Student: How does a binder cover exposed hydrophobic side chains when they sit among acidic and basic ones that need water or polar partners? That is the problem at this site on the target, listed as thioredoxin, and the binder is a nanobody.

Target sequence: MKFEQPDDIQLDGLAERLDGLEETWGNALEKNLIEMNLDPNLKHSVIFIDNLETRVFCCEECDHWRRVEIRVYNEIADRKMCEDCDENY

Starting nanobody: QVQLVESGGGLVQAGDSLRLSCAASGLTSSITRMGWFRQAPGREREFVASISRDGFTSYGTDSVKGRFAISRDNAKNTMYLQMNSLKPEDTAVYYCAAAVKLPTGTLDEYWGQGTQVTVSS

The predicted pose of the binder on its target:
């Protein structure tokens, strides 16, 4: 099963829309893919997920979308999170 | 080429746990991300969880967050999905998928055949 993948300009635009949102992974993607006239089923493509998550991620601690540049490993929780959540440990 | 084989599915009761496995073979060093998807009868396939080569995880729906945990064993080229506190709504065929970077630099997507998980009340 293959989906037409967004190009880098579209992925960058989607990342900009997501950055800073406080929404769950699935809800944020469906809303913003639809608003960009992209196939909302892209959220079910491992290629799309891989391309998107080179730019932004949804922090599991706070459900905020953040740029991957502020993602850090927290040794107490033994997982990765955004720098803001890491500071609370 | 990459081949993916799922295992660990079965029939369990609500509240039980299961661990699914996805064994990868072939050009596994080219895999950039692996993930679990599921499809219940009459529903669209949905993203459950993924893990990157670097160990970054993501989960696709609030209903599984805190109950399911994705992990990988690099020595065995195997990805796992630990499913706890199973509910009848988790009943589905679970699919393993992988994003593979081809020599051309483009990504291609490979899928396993699926494993059935059935949770009775």
């Amino acid at each position: 099963m293959k989906f037409e993948q967004p190009d880098d300009i579209q992925l960058d635009g989607l990342a900009e829309r997501l950055d800073g949102l406080e929404e769950t992974w699935g809800n944020a993607l469906e809303k913003n893919l639809i608003e960009m006239n992209l196939d909302p089923n892209l959220k079910h493509s491992v290629i799309f997920i891989d391309n998107l998550e080179t730019r932004v991620f949804c922090c599991e601690e706070c459900d905020h979308w953040r740029r991957v540049e502020i993602r850090v490993y927290n040794e107490i929780a033994d997982r990765k999170m955004c720098e803001d959540c890491d500071e609370n440990y | 080429q990459v081949q993916l084989v799922e295992s660990g599915g079965g029939l369990v009761q609500a509240g039980d746990s299961l661990r699914l496995s996805c064994a990868a073979s072939g050009l596994t060093s080219s895999i950039t991300r692996m993930g679990w998807f599921r499809q219940a009868p009459g529903r669209e396939r949905e993203f459950v969880a993924s893990i990157s080569r670097d160990g970054f995880t993501s989960y696709g729906t609030d209903s599984v967050k805190g109950r399911f945990a994705i992990s990988r064993d690099n020595a065995k080229n195997t990805m796992y999905l630990q499913m706890n506190s199973l509910k009848p709504e988790d009943t589905a065929v679970y699919y393993c998928a992988a994003a593979v970077k081809l020599p051309t630099g483009t990504l291609d997507e490979y899928w396993g055949q699926g494993t059935q998980v059935t949770v009775s009340s």

Tutor: The starting design covers the target's helical V46, I47 and I49 with framework and loop residues, while its CDR1 and CDR2 loops meet the target's acidic D50, E53 and E60. All structures here are computer models, and the effects on binding are predicted from them, not measured. Residues are numbered sequentially along each chain, not by an antibody scheme.

Student: What happens with E to I at position 109, in CDR3?

Tutor: Predicted binding is greatly reduced. The binder's E109 hydrogen bonds to target S45 and rests against V46 and I47. Isoleucine might suit those hydrophobic neighbours, but its side chain cannot hydrogen bond. That explanation is tentative, since the variant has no reliable modelled placement. The start remains the running best.

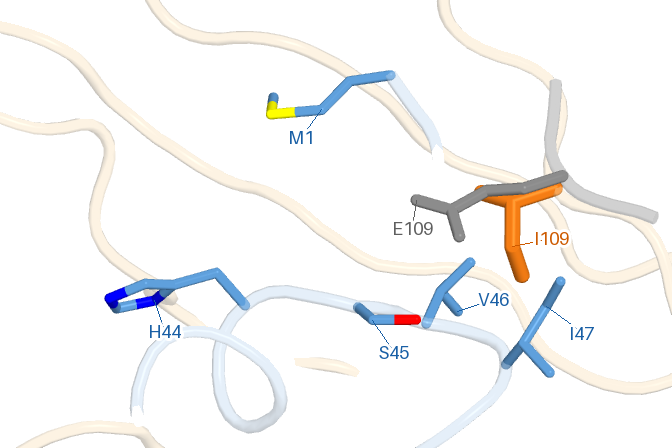
E to I at position 109 is overlaid on the earlier pose, with the old side chain gray, the new one orange and target residues, including S45, V46 and I47, blue. These views use one predicted model apiece and draw its polar contacts as dashes; the description keeps to bonds found in a majority of the models.

Student: And T to V at position 32, in CDR1, with Y to N at position 59, in CDR2?

Tutor: The pair ranks about the same and is not kept. Valine lacks the hydroxyl for T32's hydrogen bond to target D50, while N59 replaces tyrosine's packing against target E60 with a hydrogen bond. Binder F37 also loses contact with target V46. These changes may offset one another, or each may matter little.

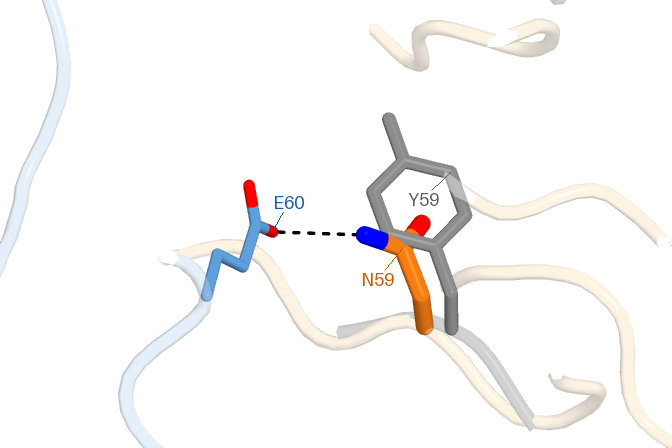
Y to N at position 59 is shown beside target E60.

Student: What about Y to F at position 59 alone?

Tutor: Predicted binding is essentially unchanged. Phenylalanine lies against target E60 as tyrosine does, suggesting that the hydroxyl adds little. The running best keeps Y59.

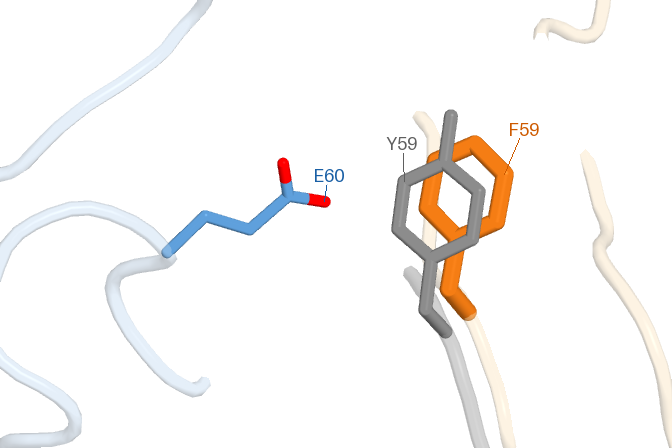
Y to F at position 59 is shown with target E60.

Student: How does T to H at position 32 fare with E to F at position 109?

Tutor: This variant ranks far worse. It replaces the side chains that hydrogen bond to target D50 and S45, and no dependable complex emerges to show new contacts. Neither substitution is isolated, though the result echoes the earlier hydrophobic replacement of binder E109.

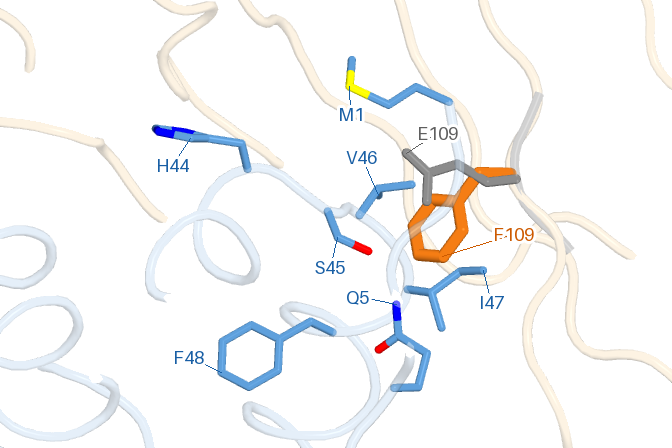
E to F at position 109 is overlaid on the earlier pose, near target H44, S45, V46 and I47.

Student: Next, Y to H at position 59 with D to R at position 108, in CDR3?

Tutor: Computed binding holds level, so neither is adopted. H59 both touches and hydrogen bonds to target E60, while binder T57 loses its bond to that residue. Reversing the charge at 108 removes a salt bridge to target K2 and leaves arginine grazing I47. Binder E109 gains a bond to the backbone of target V46, so gains and losses may balance.

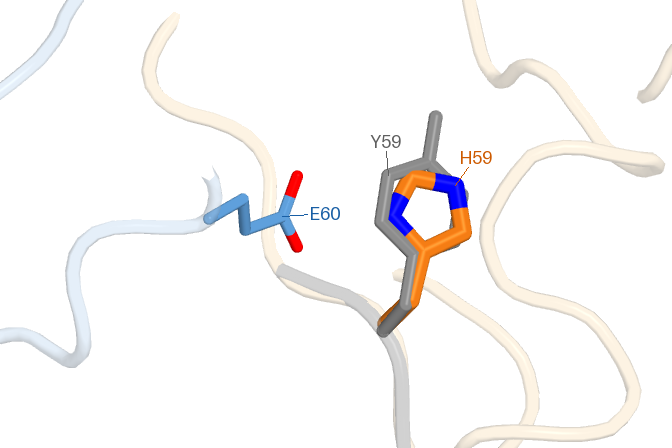
Y to H at position 59 appears next to target E60.

Student: What does T to I at position 32 do?

Tutor: It leaves the ranking about where it was. Isoleucine trades the hydrogen bond to target D50 for simple packing, and binder E109 gains contact with target S45 and a bond to the V46 backbone. T32's hydrogen bond appears dispensable, but the running best stays the same.

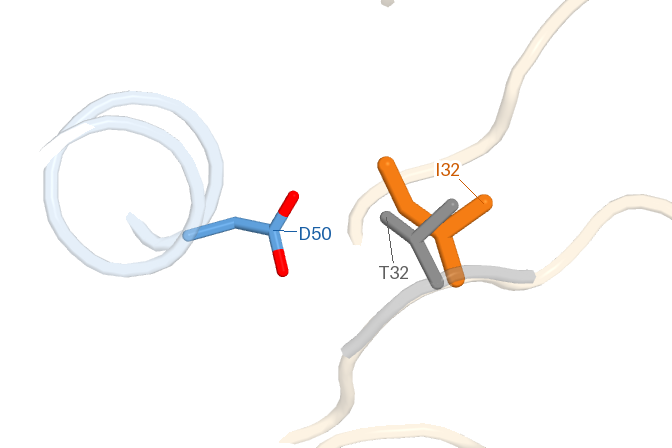
T to I at position 32 is drawn with target D50.

Student: And Y to W at position 59?

Tutor: There is no real change in predicted binding. Tryptophan hydrogen bonds to target E60 where tyrosine packs, and binder E109 again adds contacts with target S45 and V46. Extra contacts in a model do not necessarily bring an advantage, and this variant is set aside.

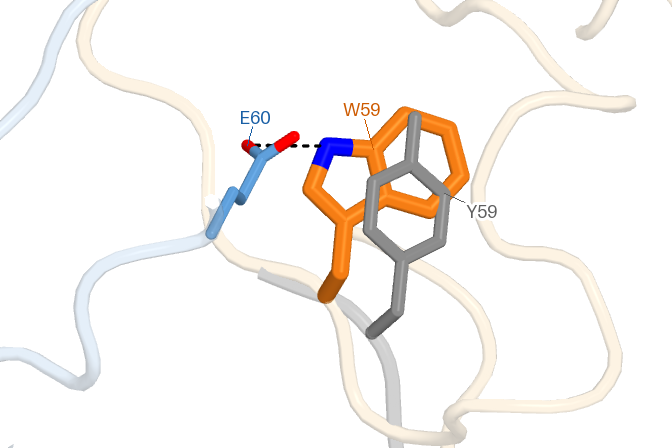
Y to W at position 59 is shown alongside target E60.

Student: What about F to Y at position 56, in CDR2?

Tutor: It ranks level with the running best and is not retained. Either ring lies against target R71 and K80, whose long side chains offer carbon surface as well as charge. The added hydroxyl finds no evident partner.

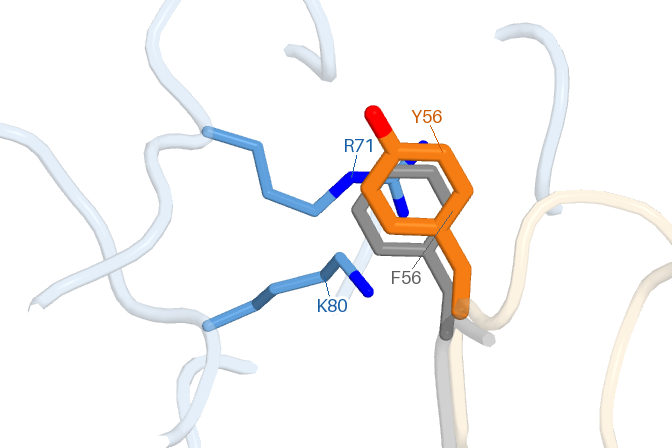
F to Y at position 56 appears with target R71 and K80.

Student: How about R to Y at position 33, in CDR1?

Tutor: That is predicted to weaken binding. Binder R33 forms salt bridges with target D50 and E53 while also lying against V46 and I49, matching both sides of this helix's chemistry. Losing the positive charge is a likely cause, although the tyrosine variant's placement is too uncertain to inspect.

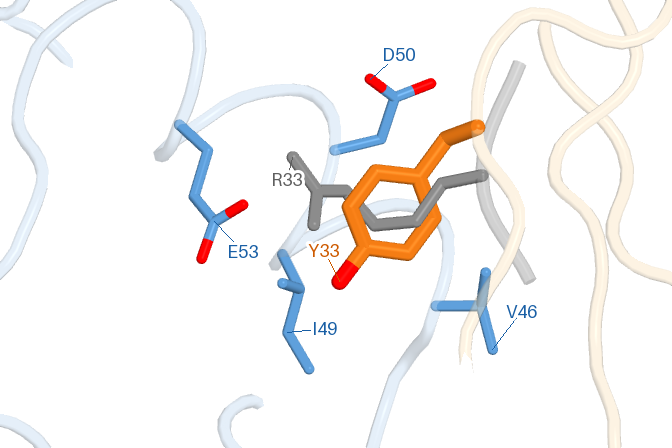
R to Y at position 33 is shown with target V46, I49, D50 and E53.

Student: And T to H at position 57, in CDR2?

Tutor: Computed binding stays about the same. Histidine hydrogen bonds to target E60 just as threonine does, so either polar group seems adequate. The starting design is still the running best.

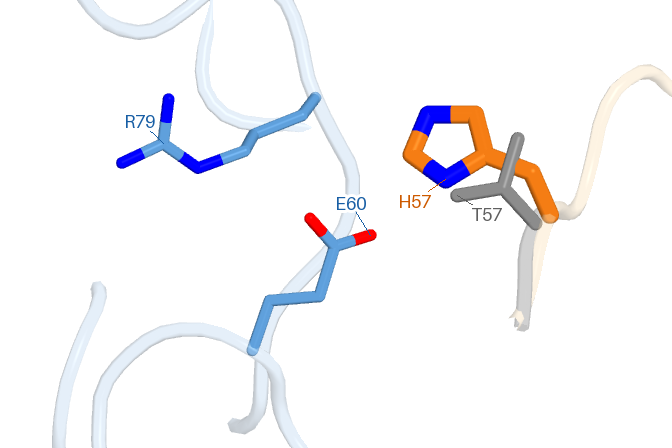
T to H at position 57 is drawn near target E60 and R79.

Student: What happens with F to W at position 56?

Tutor: Predicted binding is improved, and this becomes the running best. W56 keeps the contacts with target R71 and K80, and neighbouring binder G55 gains a backbone hydrogen bond to K80. Since tyrosine makes no difference here, the broader indole ring may be what helps, covering more of those long side chains and settling the loop.

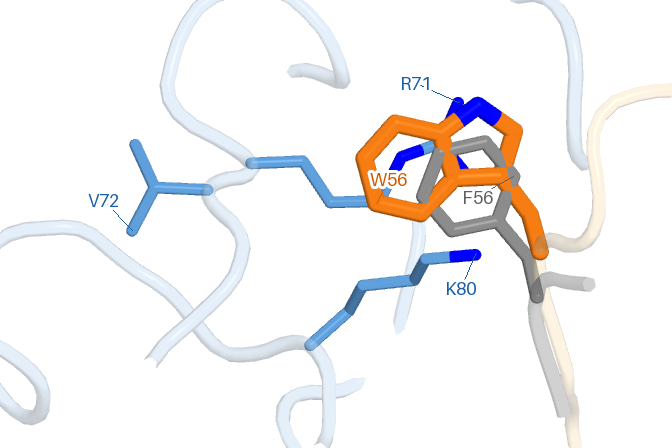
F to W at position 56 is shown with target R71, V72 and K80.

Student: With W56 in place, what does A to P at position 99, in CDR3, do?

Tutor: The modelled interface improves, and P99 is carried forward. Alanine touches target V46 and I47; proline keeps those contacts and reaches D50. Binder E109 also gains hydrogen bonds to the backbone of target V46 and I47. Proline's compact ring plausibly fills space against the helix while restraining CDR3 in a suitable shape.

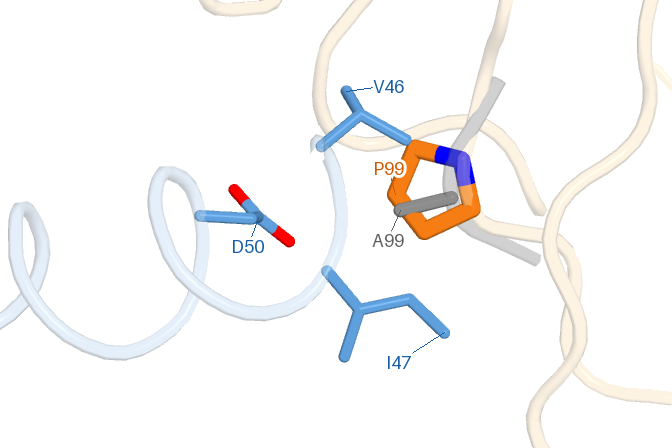
A to P at position 99 appears beside target V46, I47 and D50.

Student: Next, G to L at position 35, in CDR1, together with Y to F at position 59?

Tutor: Computed binding goes up sharply, and both enter the running best. Glycine only skims target V46, whereas leucine lies against I49; F59 retains the contact with target E60. Elsewhere, binder S50 gains a hydrogen bond to target E53, W56 reaches target M81, and W111 meets target V46. Binder T32 loses its bond to D50, and R33 and F47 give up some packing.

Leucine filling a hydrophobic gap is an attractive explanation, since F59 alone was neutral. But that was in the starting design, and L35 is never tested alone, so the gain belongs to the pair.

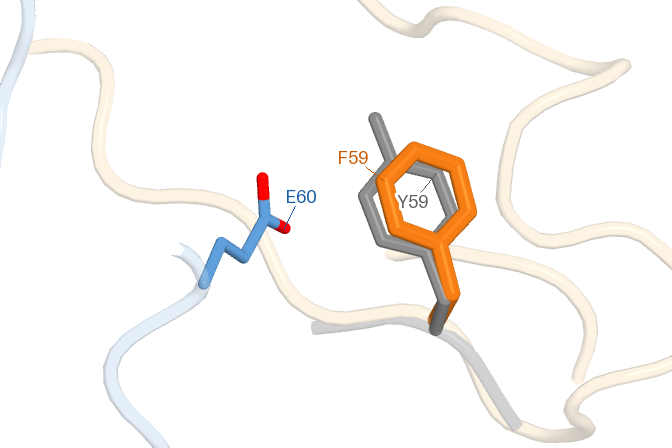
Y to F at position 59 is drawn beside target E60.

Student: What about P to E at position 99?

Tutor: The modelled interface deteriorates badly. Glutamate still touches target V46 and D50, but brings its negative charge close to D50's. Binder R33 loses packing against D50, S50 its bond to target E53, and W56 its contact with target M81. Charge repulsion is a likely cause, perhaps compounded by losing proline's rigidity.

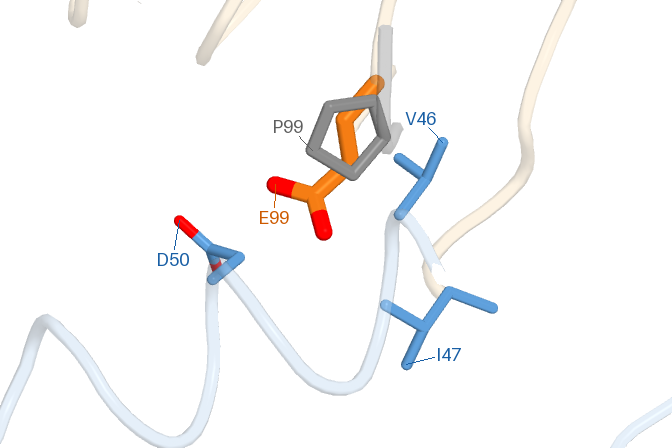
P to E at position 99 is shown with target V46, I47 and D50.

Student: And F to T at position 59?

Tutor: It ranks worse, so F59 stays. Phenylalanine rests against target E60, while threonine scarcely reaches E60 or W25, and a new hydrogen bond from binder D62 to target T24 does not compensate. Earlier variants with asparagine, histidine or tryptophan here all engage E60 and hold level, so keeping that contact may matter more than having a ring.

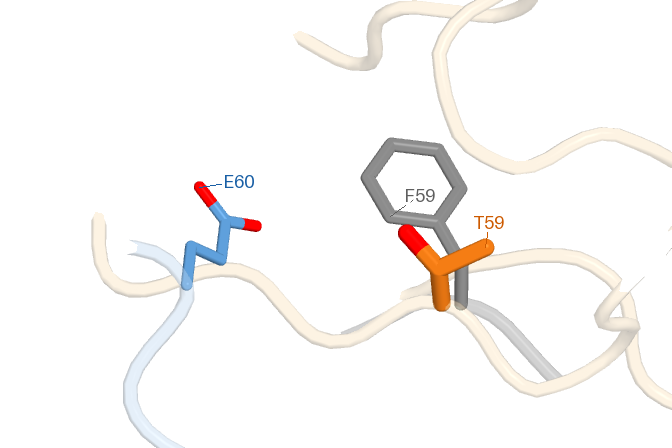
F to T at position 59 appears with target E60.

Student: How does D to W at position 54, in CDR2, fare?

Tutor: Computed binding goes down steeply. In the running best, D54 only brushes target K80, and tryptophan does no more. However, binder W56 loses its contacts with target F57 and M81. The cost may be indirect, with a bulky residue disturbing the loop that positions W56.

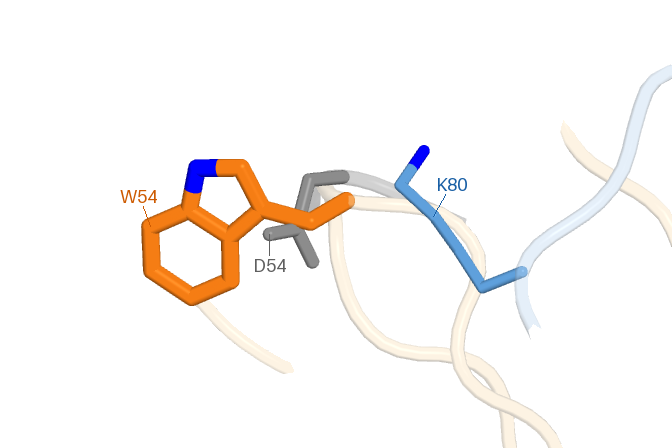
D to W at position 54 is shown near target K80.

Student: What does L to M at position 107, in CDR3, do?

Tutor: Predicted binding is about unchanged, and L107 is retained. Leucine sits against target I47, while the more flexible methionine makes only glancing contact with I47 and D50. Close packing at this position seems to contribute little.

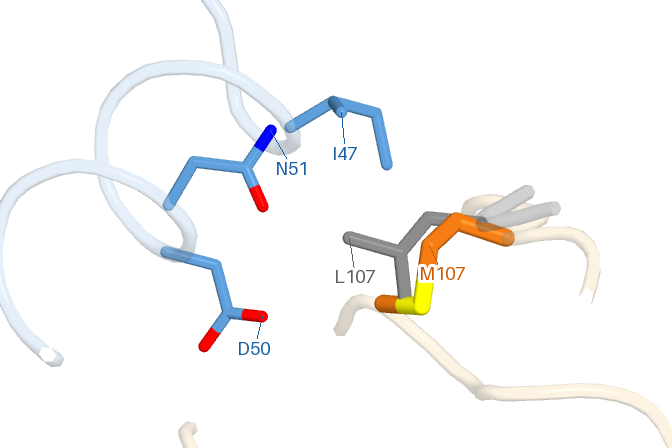
L to M at position 107 is drawn with target I47, D50 and N51.

Student: And S to V at position 58, in CDR2, with P to R at position 99?

Tutor: Together they are predicted to weaken binding greatly. Binder S58 touches target W25 and hydrogen bonds to E53, while P99 fits against target V46 and D50. Valine removes the hydroxyl, and arginine may be too large despite a charge that complements D50. With no trustworthy pose and neither substitution isolated, the cause stays open.

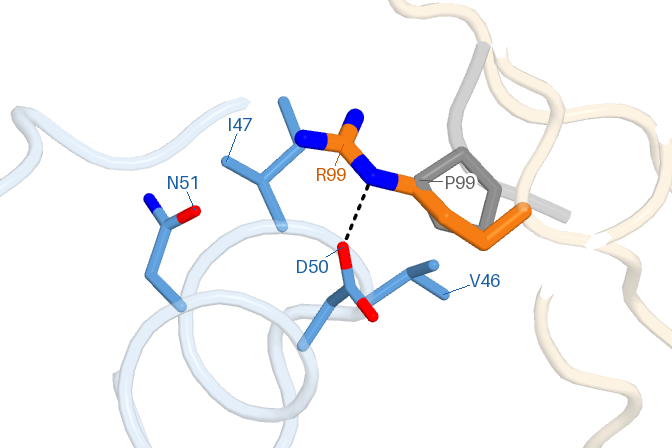
P to R at position 99 appears with target V46, I47, D50 and N51.

Student: What about S to G at position 50 with D to Y at position 54, both in CDR2?

Tutor: That variant ranks far worse. Glycine loses S50's hydrogen bond to target E53. Y54 makes a backbone hydrogen bond to target K80, and binder T32 and L35 gain contacts with target D50 and V46, respectively, yet W56 again loses target F57 and M81. That loss accompanies both aromatic replacements of D54, suggesting a shared disturbance of the loop, though the missing serine could also contribute.

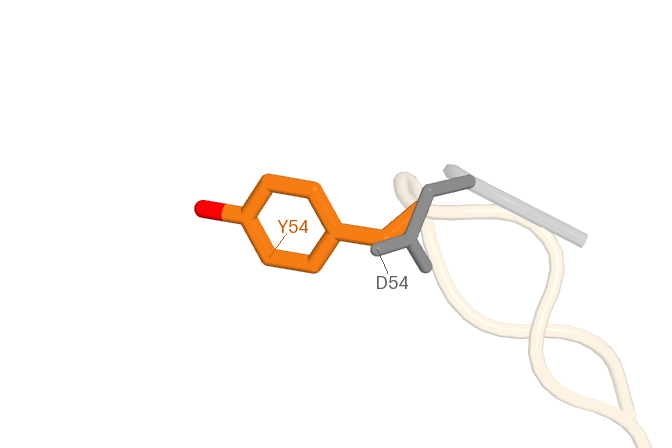
D to Y at position 54 is shown, with no target residue close enough to be drawn.

Student: Which design comes out best overall?

Tutor: The one combining G to L at position 35, F to W at position 56, Y to F at position 59 and A to P at position 99. It ranks far better than the start, and its interface is predicted with confidence.

Final sequence: QVQLVESGGGLVQAGDSLRLSCAASGLTSSITRMLWFRQAPGREREFVASISRDGWTSFGTDSVKGRFAISRDNAKNTMYLQMNSLKPEDTAVYYCAAPVKLPTGTLDEYWGQGTQVTVSS

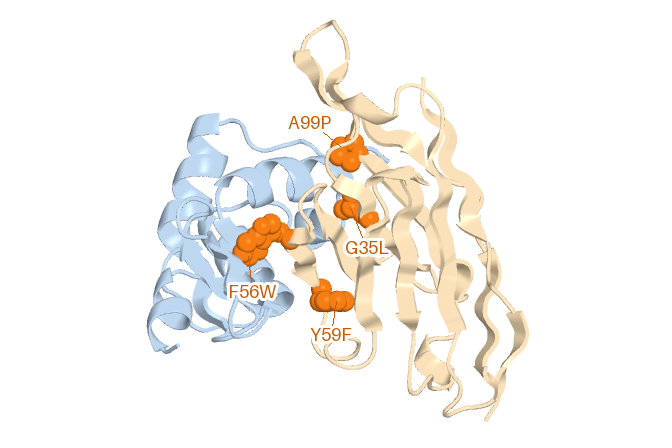
The whole final complex is shown with the target pale blue, the binder pale orange and the side chains that differ from the start as orange spheres.

Student: So what does this target want from a binder?

Tutor: The predictions favor hydrophobic cover for the target's V46 and I49, supplied by the binder's L35, F37, F47, W111 and a compact P99. Beside that patch, they favor a positive R33 for target D50 and E53, with small hydroxyl side chains at binder positions 50 and 58 bonding to E53, though neither serine is tested alone. A broad tryptophan at 56 suits the surface around target R71, K80 and M81. Binder position 59 accepts several side chains that reach target E60, and positions 32, 57 and 107 show some tolerance.

The predictions argue against replacing binder R33 with tyrosine, making E109 hydrophobic, putting an acid at 99 beside target D50, or shortening 59 to threonine; arginine at 99 is also suspect. They also favor keeping the small D54 over a bulky aromatic, probably because a residue that hardly meets the target can still position one that does.